# Shaping an antibody Fv against the small subunit of molybdopterin converting factor

Target sequence: MAIEVRIPTILRSYTDQQKSVEGNGGTLAELFTDLDASFPGIRERLVDGGELRRFVNVYLNDEDVRFLEGIDTRLRDGDSVTILPAVAGGMR

Starting Fv: VH: EVQLQQSGPELVRPGASMKISCKASGYTFTNSYMNWVKQSHGKNLEWIGLINAKRGRISYNQKFKGKATLTVDKSSSTAYMELLSLTSEDSAVYYCARLSKSGYGDILIDYWGQGTTLTVSS VL: QAVVTQESALTTSPGETVTLTCRSSTGAVTESHYANWVQEKPDHLFTGLIGGTDVRIPGVPARFSGSLIGDKAALTITGAQTEDEAIYFCALIRKGKVVFGGGTKLTVL

Modelled complex:
Amino acid sequence: MAIEVRIPTILRSYTDQQKSVEGNGGTLAELFTDLDASFPGIRERLVDGGELRRFVNVYLNDEDVRFLEGIDTRLRDGDSVTILPAVAGGMR
Amino acid sequence: EVQLQQSGPELVRPGASMKISCKASGYTFTNSYMNWVKQSHGKNLEWIGLINAKRGRISYNQKFKGKATLTVDKSSSTAYMELLSLTSEDSAVYYCARLSKSGYGDILIDYWGQGTTLTVSS
Amino acid sequence: QAVVTQESALTTSPGETVTLTCRSSTGAVTESHYANWVQEKPDHLFTGLIGGTDVRIPGVPARFSGSLIGDKAALTITGAQTEDEAIYFCALIRKGKVVFGGGTKLTVL
């Protein structure tokens, strides 16, 4: 089961400068664990305490997962996950 | 300058359906979600559901599935809630309320409509 | 389903600091609940104050602040004013669901 994961510029140092990678998982949580196995350290930029970090936006097929099931959102083959940082204009 | 203008008060008979409108202005309608909220006697607030103004996806409170139907018309920047099979228990004030995201990705319920009073006469 | 609990009523005086709290039946309130605070004044006038736990909505006076205190969300009014007499609702948001508290009637005497 292949999930396209679109990587924001600030995280591409973890993915060898790739804009998009493939991952596997039945949920978003499993997908991020799978990505970390391939790209060590990336999960820690996305998740804290078993929840998505406050300043990370994650979209499943253009829907913000906070309005789905968050980190537990179920995934299907061919889904597209987009990771974006929150707007950096607010310091701290 | 964000405004949510709701349709006026309604008096309806039991068993009827009715539709409340919420016209948005002062922002890009498709960049947000619209909540619907019921306020009954005793001033309790009950969340009915929310709708993604861009894609039309709806999250309902399970209690209101089958009672309420949420829609949007992007061309007029208007959200709608239809209430079905009305009873006296549906008599309340109903609000639309915008749900938006801050620049930090936080979730804000920031602007409210003026409310629509629904009276279902027995 | 979660039950969100607030104080039913609080009394304060002009110039005093008062804190309203918001508790969830399902456990500690965290930043992932995106606690919101909404003010209701007479004639059904609802105004958003705080969202995302601590983010002040534009135009809201600086005396209103939000935080987490222990396992609860909190709204603090620093230097309460007579016009702050109102009903204050908290709302917790998770996984596309919103749950309102019962509201706190704040009296400013």

The site on the target, the small subunit of molybdopterin converting factor, ran from Glu51 to Asp72 and took in a loop from Ala86 to Gly89. It was mostly loop, with a strand at Asn57 and a short helix from Arg66 to Glu69.

Antibody residues carry the prefix H: (heavy) or L: (light) and are numbered sequentially along each chain; unprefixed residues are the target's. All structures and changes in binding came from prediction, not measurement. In each round, a script altered the best design so far, called the parent sequence.

## The heavy chain and the acidic loop

Round 1 made the swap H:R57Y in CDR-H2. The starting Fv had no reliable modelled position on the target, so H:Arg57 had no assignable partners. With the swap, predicted binding went up, and it was kept. H:Tyr57 lay against Glu63 and Leu68 and hydrogen-bonded to the backbone of Phe67. An uncharged side chain probably suited this partly hydrophobic patch better than arginine.

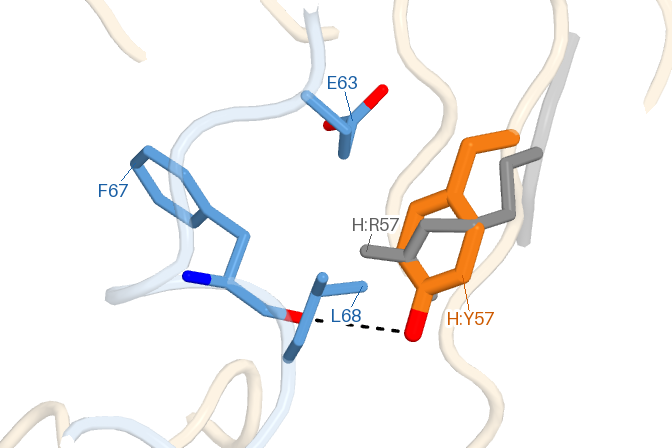
H:R57Y beside Glu63, Phe67 and Leu68, with the old side chain gray, the new one orange and target residues blue. In every panel, a dashed line is a polar contact in that particular model; a bond that most other predictions lack is treated as absent in the text.

Round 2 tried H:R55Y in the same loop. H:Arg55 had rested on Asp62, formed a salt bridge with it and hydrogen-bonded to the backbone of Asn61. The variant seemed, in the model, to bind less strongly than the parent sequence, and was dropped. It could no longer be placed with confidence. Perhaps a bulky, rigid ring fitted this acidic loop less well than a flexible chain.

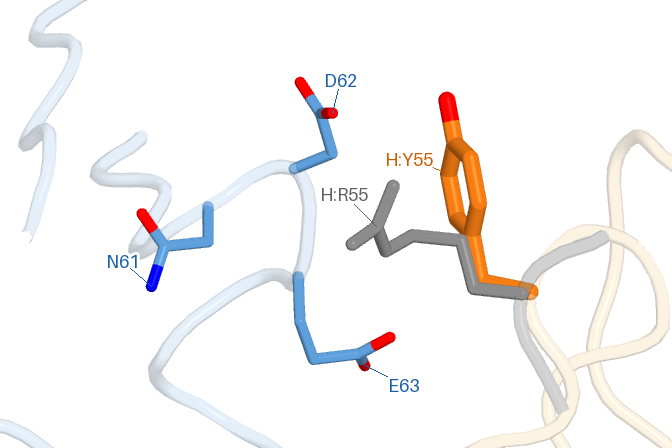
H:R55Y with Asn61, Asp62 and Glu63.

Round 3 paired H:Y33M in CDR-H1 with H:G105Q in CDR-H3. H:Tyr33 had hydrogen-bonded to Glu63 and leaned on Phe67, while the backbone of H:Gly105 had bonded to Arg66. According to the prediction, the variant bound far worse, and it was discarded. No dependable complex emerged. Methionine lacked tyrosine's ring and hydroxyl, and glutamine may have crowded its site, but the effects could not be separated.

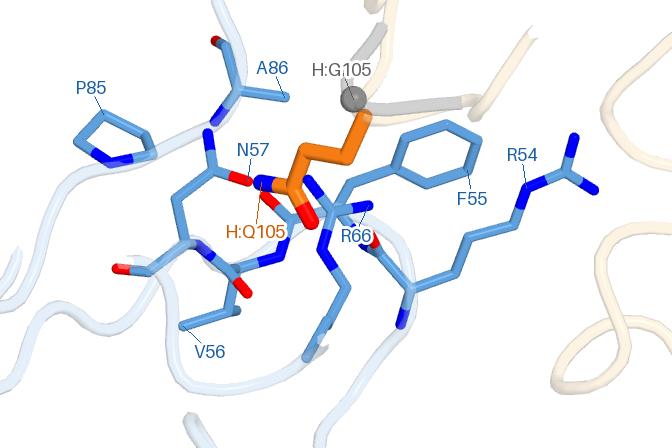
H:G105Q, laid onto the earlier design's pose, near Arg54, Asn57, Arg66 and Ala86.

## CDR-L1 and the loop from Leu52 to Arg54

Round 4 introduced L:E31W, replacing a glutamate that had formed a salt bridge with Arg54. The variant's predicted grip was tighter than before, and the swap joined the parent sequence. L:Trp31 spread across Leu52, Arg53 and Arg54. Aromatic faces stack well against arginine, which probably outweighed an exposed charge pair.

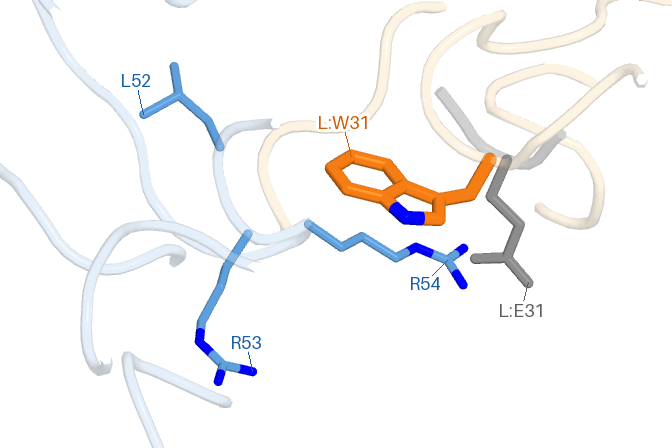
L:E31W beside Leu52, Arg53 and Arg54.

Round 5 applied L:W31Y to the tryptophan covering those residues. Computed binding stayed about flat, and tryptophan remained. L:Tyr31 reached only Arg54, suggesting that a ring against this arginine mattered more than the wider coverage.

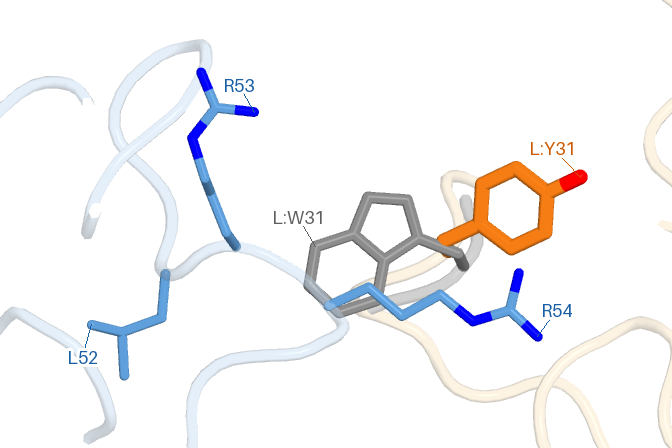
L:W31Y beside Leu52, Arg53 and Arg54.

## CDR-H3 and its neighbouring loops

Round 6 combined H:R55L, H:K101R and H:D106G. H:Arg55 had been paired with Asp62, and H:Asp106 with Arg54. H:Lys101 had bonded to Tyr59 and formed a salt bridge with Asp64, but sat near the like-charged Arg66. The variant appeared in the model to bind about as strongly as the parent sequence, which stood.

H:Leu55 rested on Asp62 and Glu63, and H:Gly106 only grazed Arg66. H:Arg101 kept both the Asp64 pairing and the nearness to Arg66, and added contact with Phe67. Either the lost salt bridges were dispensable or the new packing made up for them.

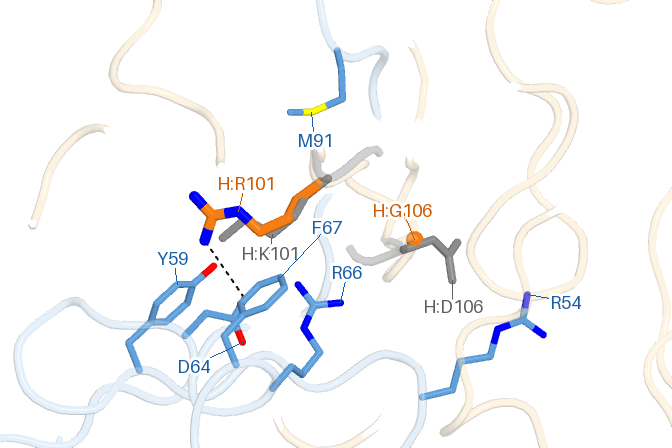
H:K101R and H:D106G near Arg54, Tyr59, Asp64, Arg66 and Phe67.

Round 7 brought together H:K101V, H:G105N and, in CDR-L3, L:R94H. H:Lys101 still lay by Tyr59, Asp64 and Arg66, H:Gly105 offered only its backbone to Arg66, and L:Arg94 had a salt bridge with Glu51. The prediction had this variant binding better, and all three swaps were carried forward.

H:Asn105 kept the backbone bond, added hydrogen bonds to Asn57, Arg66 and the backbone of Arg54, and touched Ala86, as H:Tyr104 now did too. H:Val101 met Gly90, and L:His94 hydrogen-bonded to Glu51. The short amide's network and the removal of a positive charge near Arg66 were both plausible gains, though neither was tested alone.

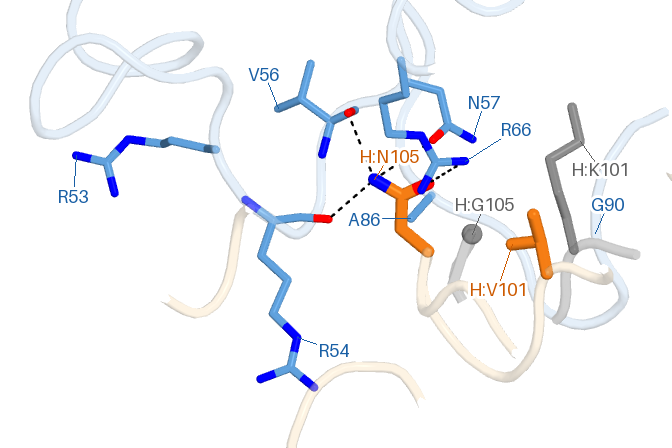
H:G105N and H:K101V near Arg54, Asn57, Arg66, Ala86 and Gly90.

Round 8 tested H:N52R in CDR-H2, where asparagine had hydrogen-bonded to Glu63. The modelled grip was looser than before, so asparagine stayed. H:Arg52 formed a salt bridge with Glu63 and bonded to the backbone of Asp62, while H:Lys54 paired with Asp62. However, hydrogen bonds vanished between H:Tyr33 and Glu63, H:Asn105 and Arg54, and L:His94 and Glu51. The longer side chain probably shifted the whole fit, costing more than its charge earned.

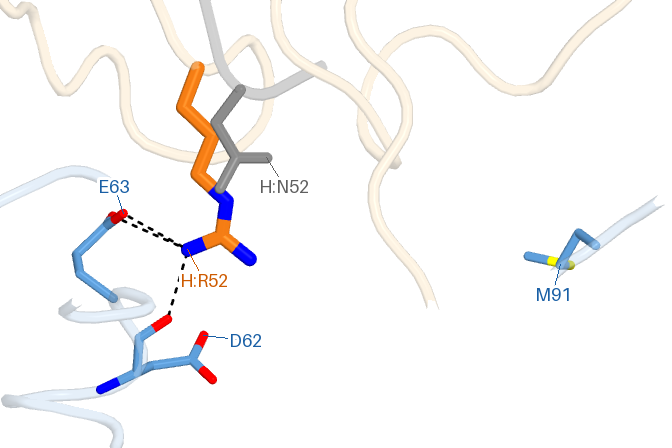
H:N52R with Asp62 and Glu63.

Round 9 made H:I107R and L:H94P. H:Ile107 had nestled against Arg66 and Phe67, and L:His94 had bonded to Glu51. With these swaps, predicted binding fell steeply, and neither was kept. The model found no convincing arrangement. Arginine may have been repelled by Arg66, while proline could not donate a hydrogen bond and may have distorted CDR-L3; either could have been responsible.

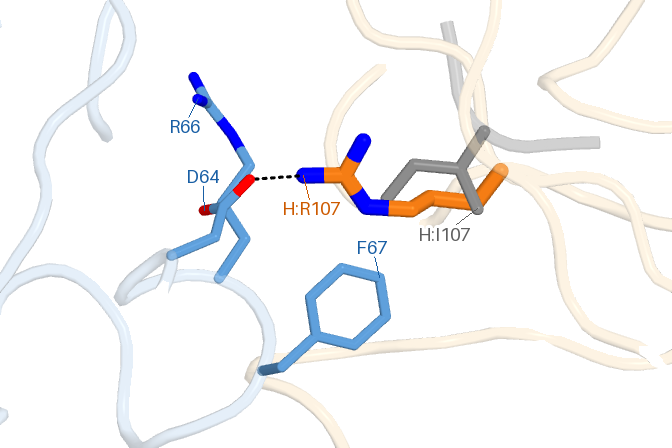
H:I107R near Asp64, Arg66 and Phe67.

Round 10 joined H:Y104G with L:D54V in CDR-L2. H:Tyr104 had covered Phe55, Ala86 and Val87, and L:Asp54 had formed a salt bridge with Arg54. Predicted binding seemed about as strong as that of the parent sequence, which was retained. H:Gly104 merely brushed Phe55 and Ala86, and L:Val54 had no lasting partner. Apparently neither original side chain was essential.

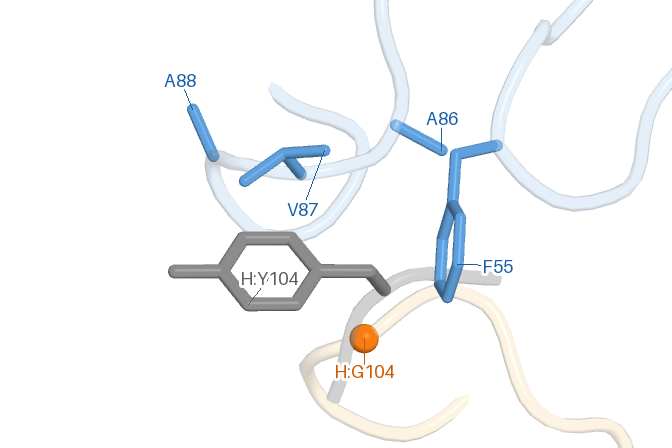
H:Y104G near Phe55, Ala86, Val87 and Ala88.

## The patch formed by Glu63, Phe67 and Leu68

Round 11 tried H:Y57Q. The tyrosine had lain on Glu63 and Leu68 and bonded to the backbone of Phe67. According to the prediction, binding was little different, and tyrosine stayed. H:Gln57 kept the packing without that bond. H:Arg55 gained links to Glu63 and the backbone of Asn61, while H:Tyr33 lost its bond to Glu63 and H:Tyr104 left Val87. A ring at H:57 therefore looked optional.

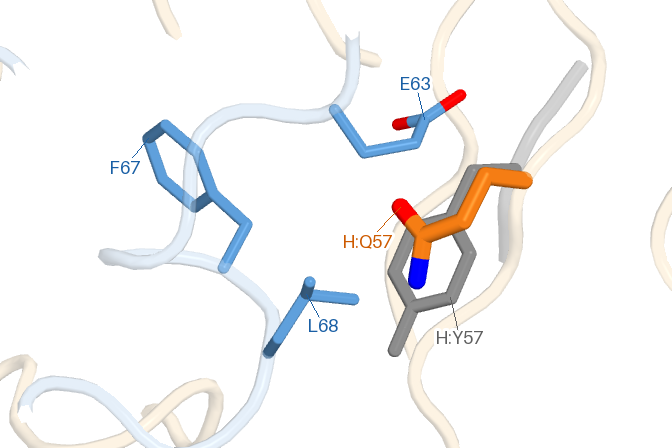
H:Y57Q beside Glu63, Phe67 and Leu68.

Round 12 combined H:Y57F, H:V101T and H:I107M. H:Tyr57 had the contacts just described, H:Val101 had touched Gly90, and H:Ile107 had touched Arg66 and Phe67. The computed grip was looser than before, and the set was dropped.

H:Phe57 rested on Glu63, Phe67 and Leu68, H:Met107 kept isoleucine's partners, and H:Thr101 scarcely reached Arg66. Elsewhere, H:Arg55 gained a bond to the backbone of Asn61, but H:Asn105 lost Ala86 and the backbone of Arg54, and L:His94 lost Glu51. Those distant losses may have mattered, though no single swap could be blamed.

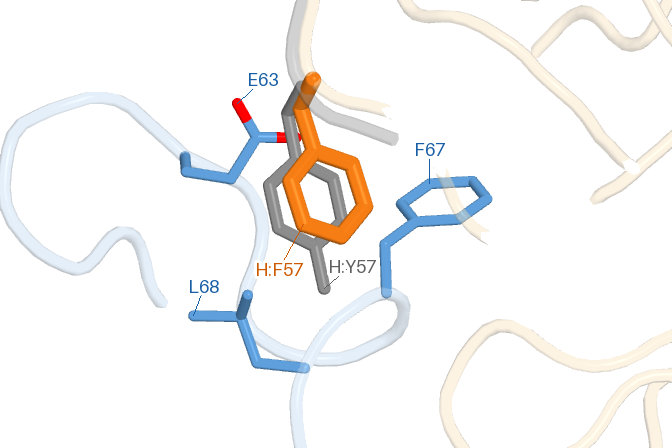
H:Y57F beside Glu63, Phe67 and Leu68.

## Across the site, from the Ala88 loop to Glu63

Round 13 paired H:G103S with L:V55Q in CDR-L2. H:Gly103 had skimmed Val87, Ala88 and Gly89, and L:Val55 had no consistent partner. With the pair applied, predicted binding rose, and both entered the parent sequence. H:Ser103 only brushed Val87, L:Gln55 only brushed Arg92, and H:Tyr104 left Ala86 and Val87. These contacts did not explain the gain.

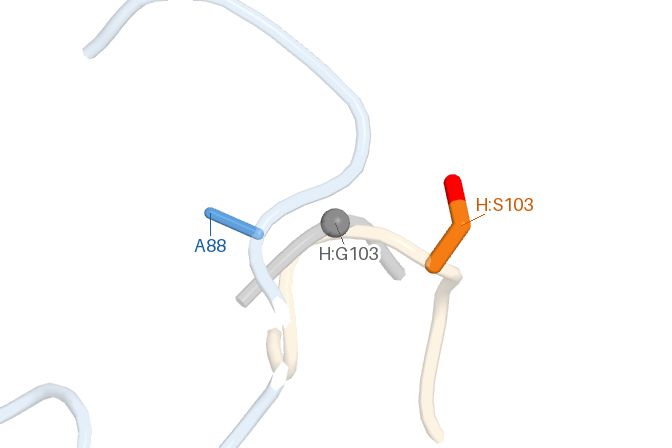
H:G103S near Ala88.

Round 14 made H:L99I, H:Y104M and L:K95Q. H:Leu99 had touched Phe67, and H:Tyr104 by now lay on Gly89. L:Lys95 had rested on Glu69 and formed a salt bridge with Asp72. The variant seemed in the model to bind more strongly than the parent sequence, and all three swaps were kept.

H:Ile99 stayed on Phe67, and H:Met104 lightly touched Phe55 and Ala88. L:Gln95 remained against Glu69 and hydrogen-bonded to its backbone and to Asp72. H:Arg55 added links to Glu63 and the backbone of Asn61, and L:Ser32 met Glu51. The richer polar network may have helped, but the credit belonged to the set.

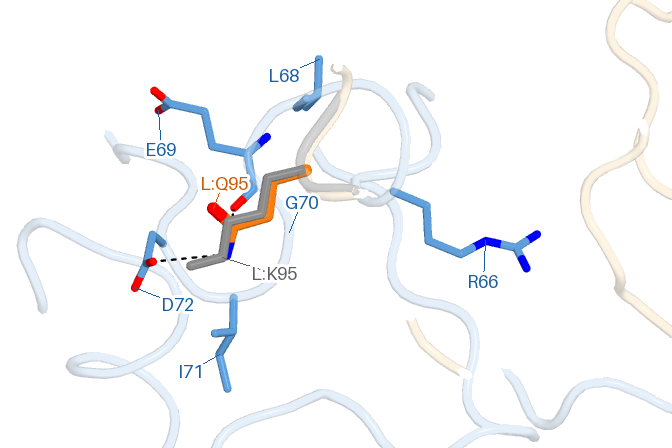
L:K95Q near Leu68, Glu69, Gly70 and Asp72.

Round 15 tested H:Y33F with H:N52Y. Both original residues had hydrogen-bonded to Glu63, and H:Tyr33 had also leaned on Phe67. The prediction was for worse binding, and the parent sequence stood. H:Phe33 kept only Phe67, and H:Tyr52 hardly met Glu63. H:Tyr57 slipped off Glu63, while H:Arg55 traded its Asp62 salt bridge and Asn61 bond for a bond to the backbone of Asp62. Stripping partners from the Glu63 carboxylate was a likely cost.

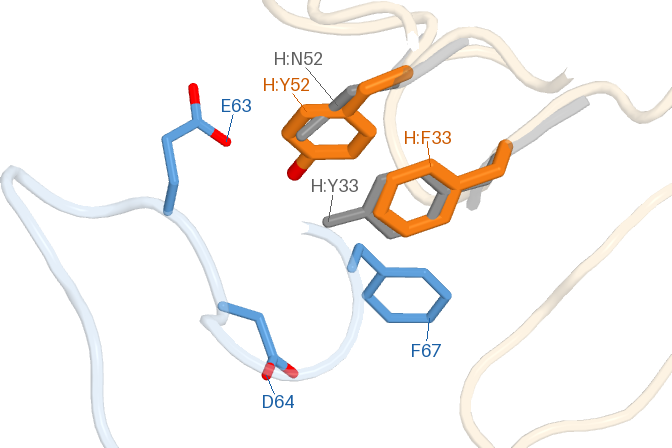
H:Y33F and H:N52Y near Glu63, Asp64 and Phe67.

## What the target asked of a binder

The best design came from round 14, with a confidently modelled interface and far better predicted binding than the start. It carried H:R57Y, H:L99I, H:K101V, H:G103S, H:Y104M, H:G105N, L:E31W, L:V55Q, L:R94H and L:K95Q.

Final Fv: VH: EVQLQQSGPELVRPGASMKISCKASGYTFTNSYMNWVKQSHGKNLEWIGLINAKRGYISYNQKFKGKATLTVDKSSSTAYMELLSLTSEDSAVYYCARISVSSMNDILIDYWGQGTTLTVSS VL: QAVVTQESALTTSPGETVTLTCRSSTGAVTWSHYANWVQEKPDHLFTGLIGGTDQRIPGVPARFSGSLIGDKAALTITGAQTEDEAIYFCALIHQGKVVFGGGTKLTVL

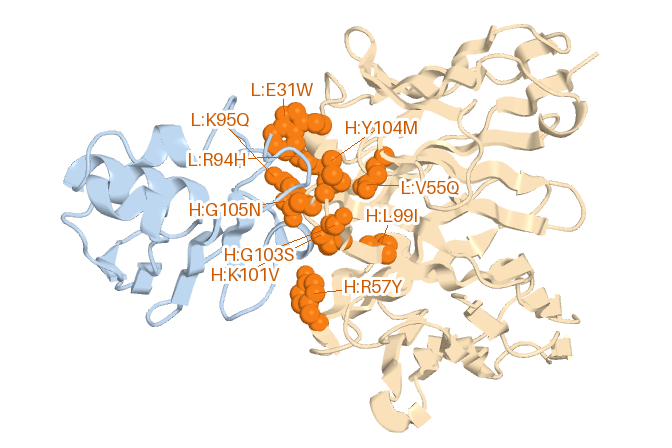
The whole final complex, with the target pale blue, the binder pale orange and side chains that differ from the start as orange spheres.

The predictions favored a hydrophobic cradle for Phe67, built from H:Tyr33, H:Ile99, H:Val101 and H:Ile107. Beside it, Arg66 took hydrogen bonds from L:Tyr34, the backbone of L:Gly96 and the short amide of H:Asn105, which also reached Asn57 and the backbone of Arg54. Glu63 was best served by the donors H:Tyr33 and H:Asn52, with H:Arg55 alongside and tyrosine or glutamine at H:57 reaching Leu68.

On the light chain, the predictions favored an aromatic ring at L:31 against Arg54. The best design also placed polar donors at L:94 and L:95, facing Glu51 and Asp72. Position H:104 looked permissive.

The single swaps to avoid were arginine at H:52 and tyrosine at H:55. Loss of the H:Tyr33 hydroxyl, glutamine at H:105, replacement of H:Ile107 and proline at L:94 were suspect, but appeared only in combinations. Across the site, the predictions favored close fit and compatible hydrogen bonds over simply adding salt bridges.